Side-chain recognition between a minibinder and archaeal NusA

The target was the probable transcription termination protein NusA from Archaea, in a sequence that may represent a single domain. Its binding site spanned several helices and adjoining loops, mixing hydrophobic side chains and glycines with asparagines and basic residues.

Target sequence: MSEKIKLSPDEFRLLSLFQTVTAADARDCIIDEKMERVIFVVNKGQMGMAIGKGGSNIKQLQNVINKKIELVEHSENPTDFVKNIFNSNIIQEIRINDRMDGTKIALVVADAKKKGLVVGKDGRNVDKARLLAKRYFNITNVLVISPEQLIKSEKM

The starting minibinder, with 65 residues and three helices: DEEDMTPEEVAEYVIETIKSYKENGSGDPIILFDFVDNATDYLSGTEEEKELAQEIEDAYDALYQ

The two are predicted to dock like this:
């Protein structure tokens, strides 16, 4: 097993329920008590099946679990994975920078006027990204910045 | 220095995006569903925001009629 995902009984039950409702395969789920949601990491190529026509499968799953359901498509590429966590309509690019201590940070570049939508209510989208990026790629932080902020940081 | 969109500007932007996907015939169900869901969750604080979120949902639902 190249990945050490340890599933609690509750997480295993949720993964089984996910497959029963959607017919799609999720490799992982995270019960996020802080934001009152369950996040499923869905195998690549299966997001359409997981969502269902008009969101029908997600809505059914939310009714059964009585929590917000959020889906992220898995990718072996860290940049693609972080991009999958955020909506691509509002993200300009992702940059992953190495630190001297061997850890990584992800810079999520978006127009300044869209940063609130990217960050999400109460920071929920950035929190999701930090949880997943750390879990899968040891990316220790995720920061949302504007193109102007990126340029300023590169000139230092 | 940099100003975030107002709730009304967010709703206008999202609704315009929904209409663009309909016109282009290139709407990705994954991108569009997630985009709408994020926007309506974001607009969930005040009663004014909830009304804007309902407008977004109405525009999205119109795609399936």

The binder's second helix lay across the site, reaching from target Met47 and Ile51, past Asn87, to Leu117 and Arg124. All structures and binding effects described here came from computational prediction, and none was measured at the bench. In each round, mutations were made in the parent sequence, the best design up to that point, and judged against it.

The first round introduced Tyr13Phe/Ile31Lys, and predicted binding was stronger. In the binder's first helix, Phe13 still lay against target Ile90 and Lys114 but lacked the tyrosine's hydrogen bond to Lys114. In the second helix, Lys31 kept a backbone hydrogen bond to target Asn87 and gave up packing against Asn89. These contacts did not explain the gain or show which mutation caused it. Both entered the parent sequence.

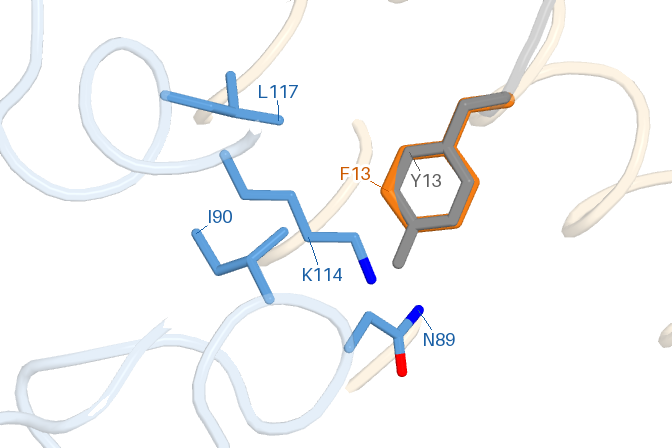
Tyr13Phe, with the old side chain in gray, the new one in orange, and target Asn89, Ile90, Lys114 and Leu117 in blue. Here and below, any dashes link polar atoms that lie close in one sampled model; a bond that most other predictions lack is treated as absent in the text.

Ile30Tyr/Phe35Thr, both in the second helix, left predicted binding about the same. The tyrosine retained contact with target Met47 and Ile51 but not Gly48. Threonine replaced ring packing against target Asn87, Asn89 and Ile90 with hydrogen bonds to the asparagines, while binder Lys31 lost its bond to Asn87. Polar contacts may have compensated for lost packing. Neither mutation was kept.

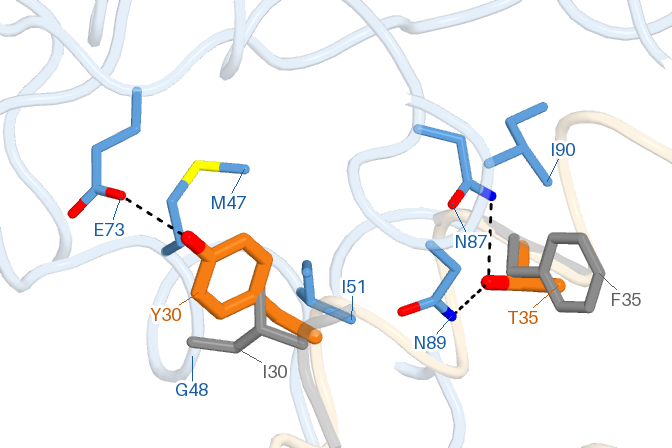
Ile30Tyr/Phe35Thr beside target Met47, Gly48, Ile51, Asn87, Asn89 and Ile90.

With Phe33Thr, predicted binding was far weaker. The phenylalanine had extended from the second helix to target Ile51, Gly55 and Ile58, whereas threonine reached only Ile51. A salt bridge from binder Asp61 to target Lys59 also disappeared. The small polar side chain probably left this hydrophobic patch poorly covered, and phenylalanine was retained.

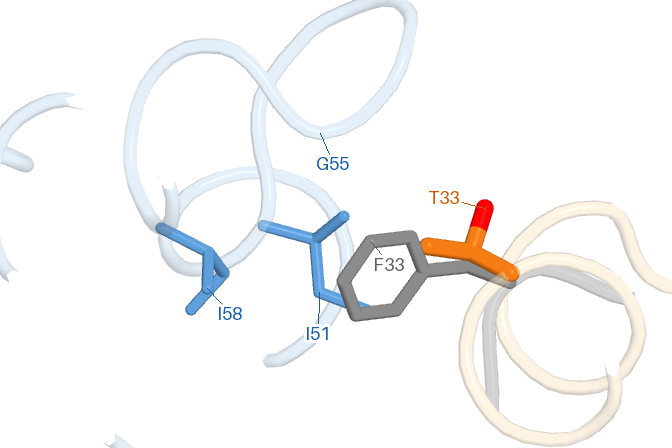
Phe33Thr with target Ile51, Gly55 and Ile58.

Val10Arg, in the first helix, made predicted binding much weaker and was discarded. Valine had rested against target Leu117. The arginine variant could not be placed reliably on the target, so its contacts were unknown, although a long, charged side chain would plausibly fit badly against leucine.

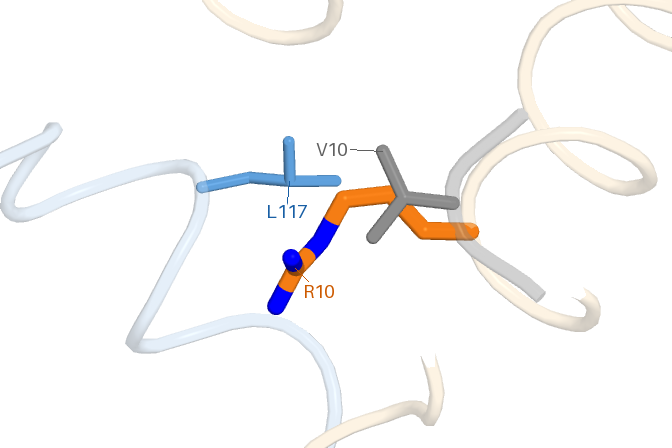
Val10Arg with target Leu117.

Gly27Ile gave stronger predicted binding. The glycine, in the loop before the second helix, had made no consistent contact with the target, while isoleucine lay against target Asn89. Even a polar residue offers surface for van der Waals contact, and this added packing was a likely source of the gain. The variant became the parent sequence.

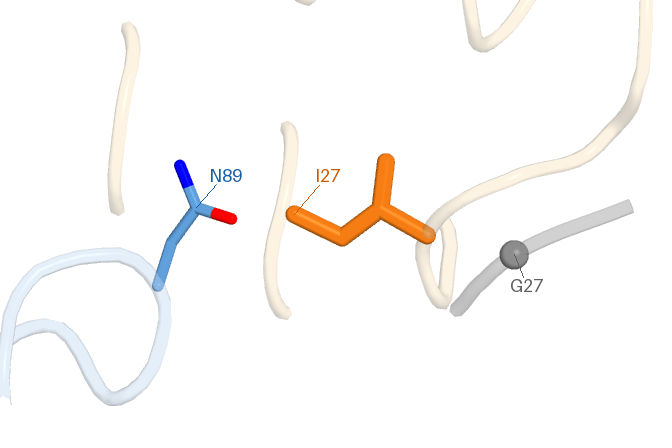
Gly27Ile with target Asn89.

Predicted binding was essentially unchanged by Glu3Asn/Ser44Asp, a pair of loop mutations. Either residue at binder position 3 only grazed target Lys113. Asp44 turned a marginal contact with target Lys121 into a salt bridge, and binder Asp41 gained one with target Lys68 while approaching the like-charged Glu70. Attraction and repulsion may have offset each other. The parent sequence stood.

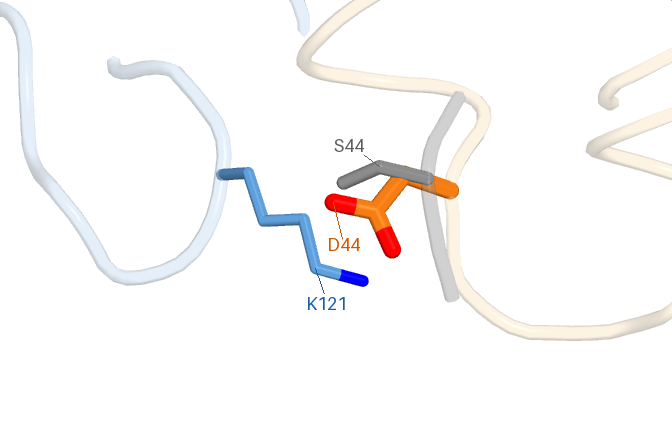
Ser44Asp with target Lys121.

Tyr42Ile, in the second helix, led to weaker predicted binding and was not kept. The ring had covered target Gly116, Leu117 and Gly120, whereas isoleucine met Leu117, Gly120 and Lys121. Binder Asp41 gained packing against Lys121, but binder Val10, Asp34 and Phe35 lost contacts with target Leu117, Asn87 and Asn89, respectively. Glycines leave the backbone exposed, and a flat ring probably suited that surface better than a branched chain.

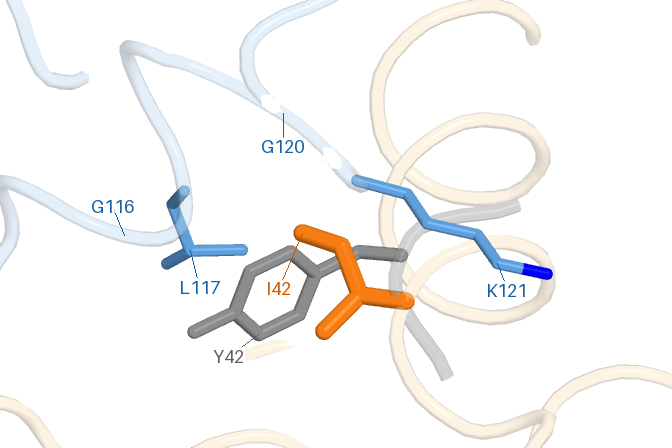
Tyr42Ile beside target Gly116, Leu117, Gly120 and Lys121.

In the third helix, Tyr64Phe made no appreciable difference to predicted binding. Both rings lay against target Lys53 and Gly54, suggesting that the hydroxyl contributed little. Tyrosine stayed.

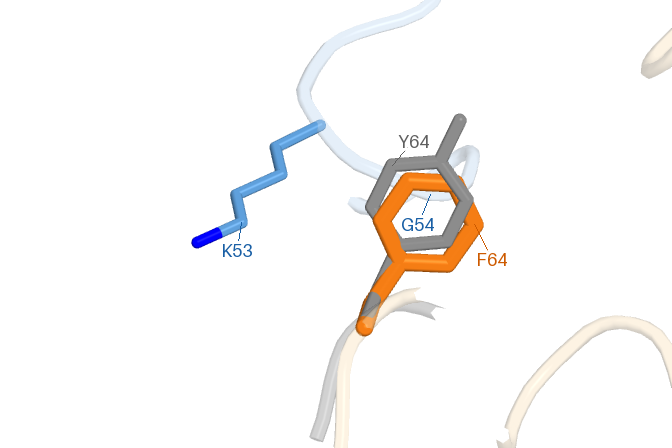
Tyr64Phe with target Lys53 and Gly54.

Ser44Asp on its own left predicted binding where it was. The aspartate packed against target Lys121 and formed a salt bridge with it. Binder Asp41, however, exchanged its salt bridge to target Arg124 for one to Lys68, again near Glu70. This rearrangement, or the cost of removing water from the charges, may have cancelled any benefit, and serine was retained.

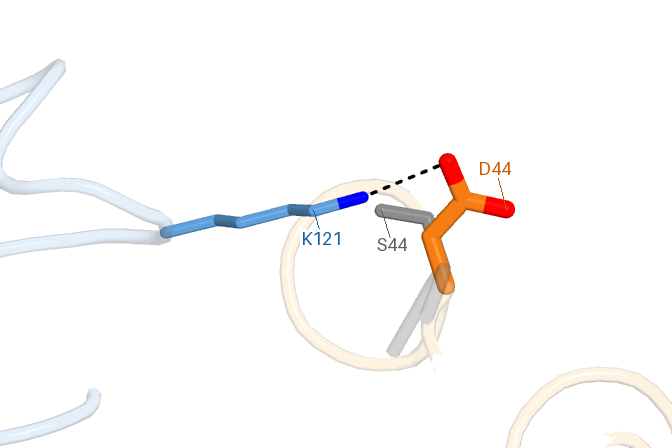
Ser44Asp beside target Lys121.

The reversion Phe13Tyr produced similar predicted binding and was not adopted. It restored the hydrogen bond to target Lys114 while preserving packing against Ile90 and Lys114. The hydroxyl thus seemed dispensable, which pointed indirectly to Ile31Lys as the source of the first round's gain, although the parent sequence had since changed.

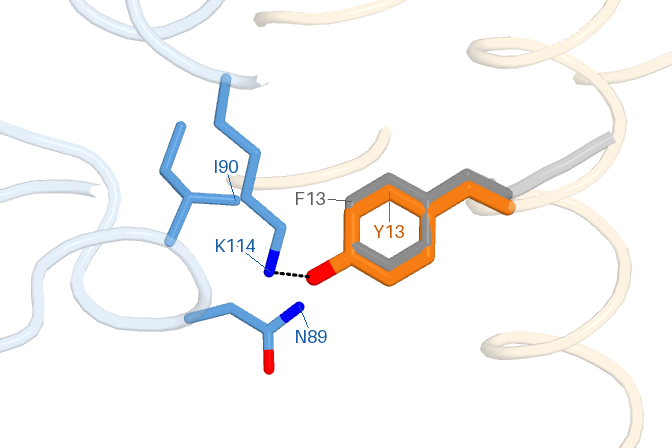
Phe13Tyr with target Asn89, Ile90 and Lys114.

After Tyr64Asn, predicted binding remained comparable. Asparagine gave up the ring's packing against target Lys53 and only brushed Gly54, so the contacts at binder position 64 appeared to be peripheral. The mutation was not carried forward.

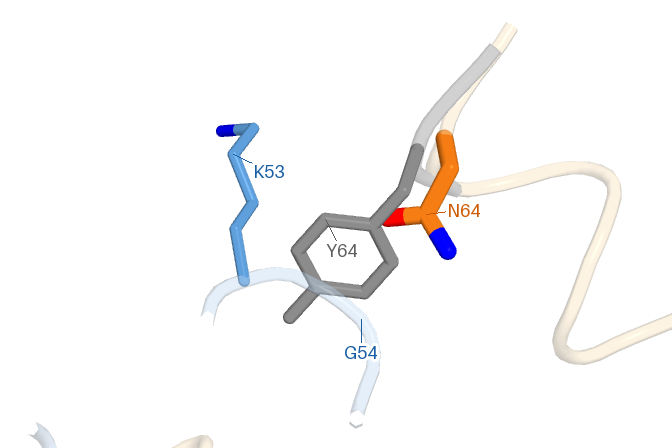
Tyr64Asn with target Lys53 and Gly54.

Tyr60Arg, one turn earlier in the third helix, weakened predicted binding. Tyrosine had rested on target Gly54, but arginine found no lasting partner. Binder Asp61 lost its salt bridge to target Lys59, and binder Ile27 and Tyr64 parted from target Asn89 and Lys53, respectively. Both the missing ring and a positive charge near the target's lysines could have contributed. Tyrosine was retained.

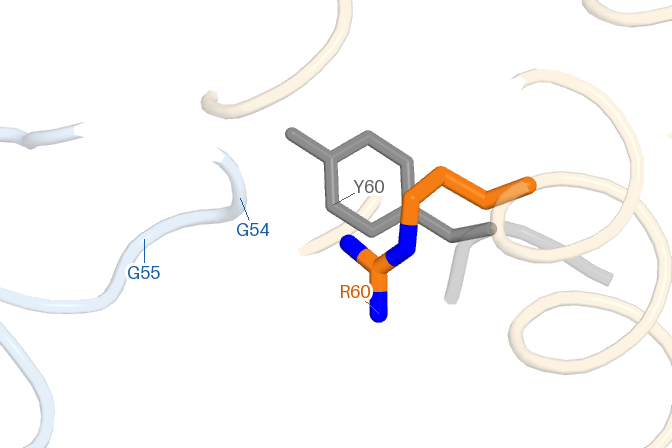
Tyr60Arg with target Gly54 and Gly55.

For Glu3Tyr/Phe35Trp, predicted binding was far weaker, and the pair was dropped. Binder position 3 stayed at the fringe of target Lys113. Tryptophan met target Asn87 and Ile90 where phenylalanine had met Asn89 and Ile90. Binder Met5 also lost its packing against target Lys114, and binder Asp34 its hydrogen bond to Asn87. The bulkier indole may have disturbed the fit, but its effect was not isolated.

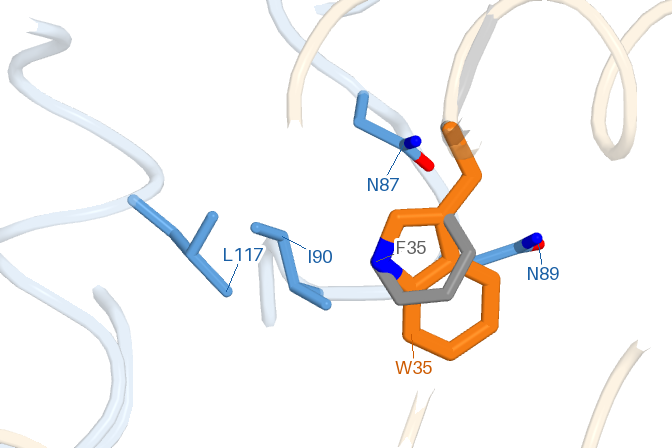
Phe35Trp beside target Asn87, Asn89, Ile90 and Leu117.

Phe33Ser resulted in weaker predicted binding and was set aside. Like threonine, serine touched target Ile51 without reaching Gly55 or Ile58, again suggesting a need for hydrophobic bulk. The change in local packing did not explain why serine cost less than threonine had.

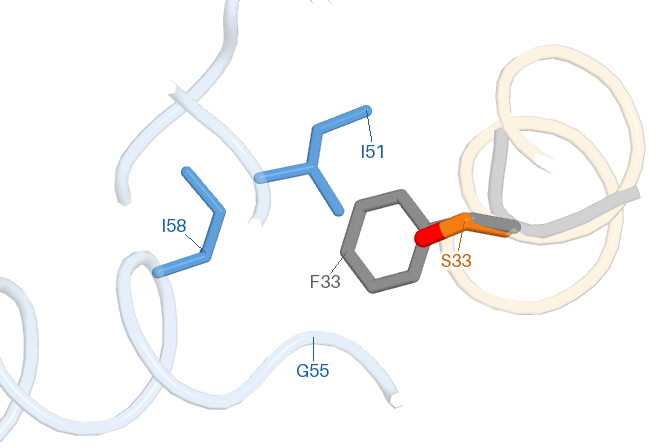
Phe33Ser with target Ile51, Gly55 and Ile58.

With Asp4Ser/Phe35Ser, predicted binding held roughly level. In the binder's opening loop, Ser4 lost the hydrogen bond to the backbone of target Gly116 and merely skimmed Lys113. Ser35 traded packing against target Asn89 and Ile90 for a hydrogen bond to Asn87, while binder Ile27 and Asp34 lost their contacts with Asn89 and Asn87. As with threonine, a small hydroxyl-bearing residue seemed acceptable beside the asparagines. Neither mutation was adopted.

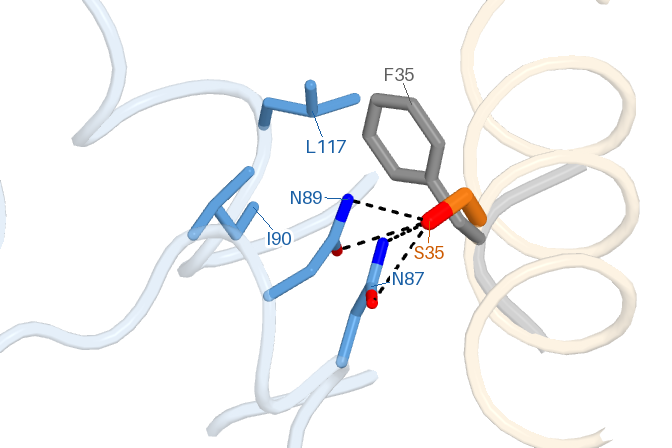
Phe35Ser beside target Asn87, Asn89, Ile90 and Leu117.

Asp4Glu/Tyr64Phe had no evident effect on predicted binding. Despite its extra length, glutamate preserved the hydrogen bond to the backbone of target Gly116, and phenylalanine stayed against target Gly54, though no longer against Lys53. These conservative mutations did not displace the parent sequence.

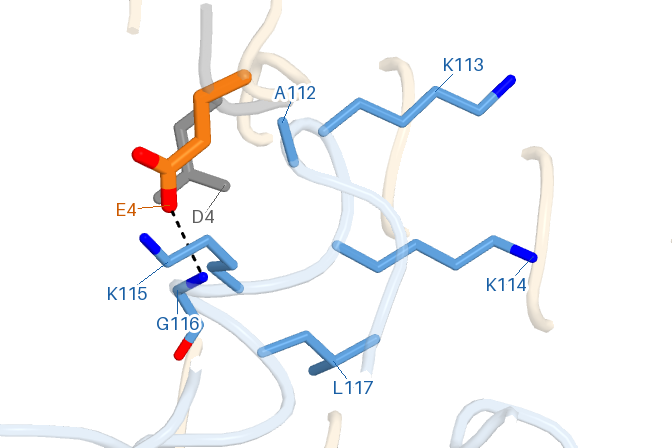
Asp4Glu with the target segment from Ala112 to Leu117.

Asp34Leu, in the second helix, strengthened predicted binding. Aspartate had formed a hydrogen bond with target Asn87. The leucine variant held Asn87 through a backbone hydrogen bond and added packing against target Met47. The gain probably came from extending hydrophobic contact while keeping a polar link, and Leu34 joined the parent sequence.

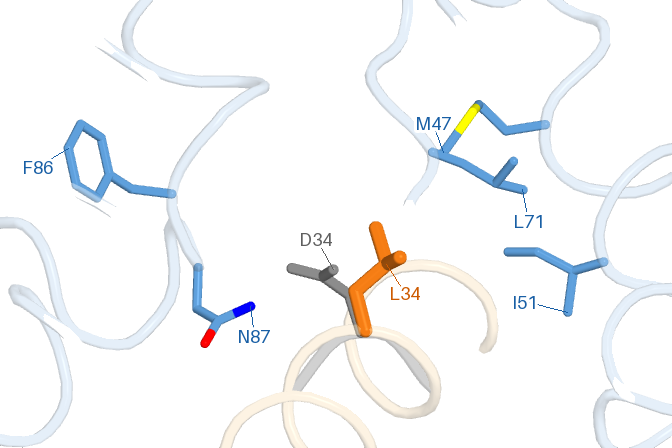
Asp34Leu among target Met47, Ile51, Leu71, Phe86 and Asn87.

Val10Ile left predicted binding much as before. Isoleucine met target Leu117 just as valine had, and binder Tyr42 gained a contact with target Lys121. There appeared to be room for an extra carbon but no reward for it, so valine stayed.

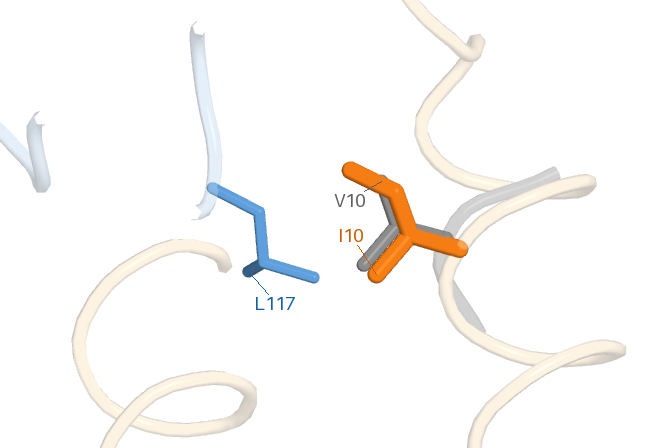
Val10Ile with target Leu117.

Phe33Leu/Leu34Gly made predicted binding far weaker and was rejected. Leu33 reached target Ile51 but not Gly55 or Ile58, and Gly34 lost target Met47 and scarcely met Asn87. Binder Ile27, Phe35 and Asn38 also lost contacts with target Asn89, Leu117 and Asn87, respectively. Reduced packing and glycine's tendency to destabilize helices were both plausible causes, but the two mutations could not be separated.

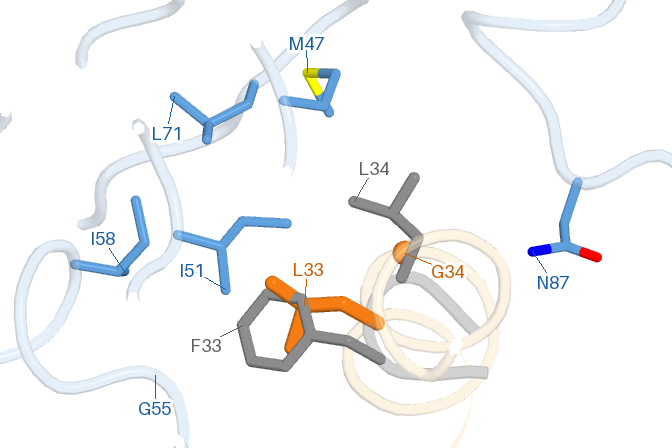
Phe33Leu/Leu34Gly among target Met47, Ile51, Gly55, Ile58, Leu71 and Asn87.

The best design of the series carried Tyr13Phe/Gly27Ile/Ile31Lys/Asp34Leu. Its predicted binding was far stronger than that of the starting design, and its interface was modelled with confidence.

Final sequence: DEEDMTPEEVAEFVIETIKSYKENGSIDPIKLFLFVDNATDYLSGTEEEKELAQEIEDAYDALYQ

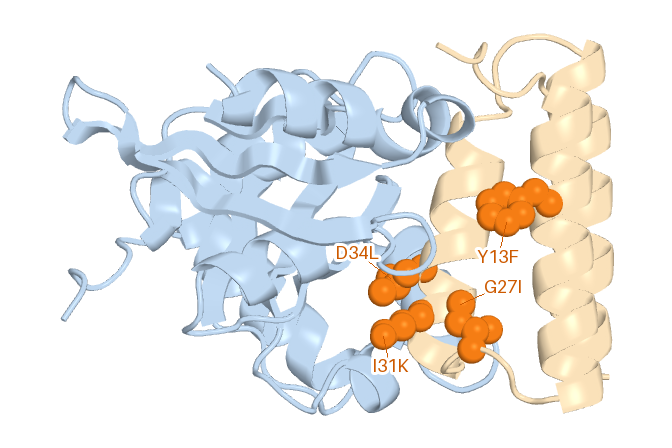
The whole final complex, with the target in pale blue, the binder in pale orange and the side chains that differ from the start as orange spheres.

Overall, the predictions favored a binder whose second helix covered the target's hydrophobic and glycine-rich surfaces: Phe33 over target Ile51, Gly55 and Ile58, Leu34 against Met47, and Tyr42 across Gly116, Leu117 and Gly120. Around this helix they favored valine or isoleucine at binder position 10 against target Leu117, isoleucine at 27 against Asn89, and tyrosine at 60 against Gly54. Binder Lys31, hydrogen-bonded to target Ser88 in the final model, probably helped too. Binder Asp37, Asn38, Asp41 and Asp61 supplied polar contacts but were never mutated, so their importance remained untested.

Binder positions 4, 13, 44 and 64 tolerated the alternatives tried, and an added hydrogen bond at 13 or salt bridge at 44 brought no predicted gain. In paired mutations, position 30 accepted tyrosine and position 35 accepted serine or threonine. The predictions disfavored small polar residues at 33, arginine at 10 or 60, and isoleucine at 42. Less certainly, because each came with another mutation, they also argued against leucine at 33, glycine at 34 and tryptophan at 35.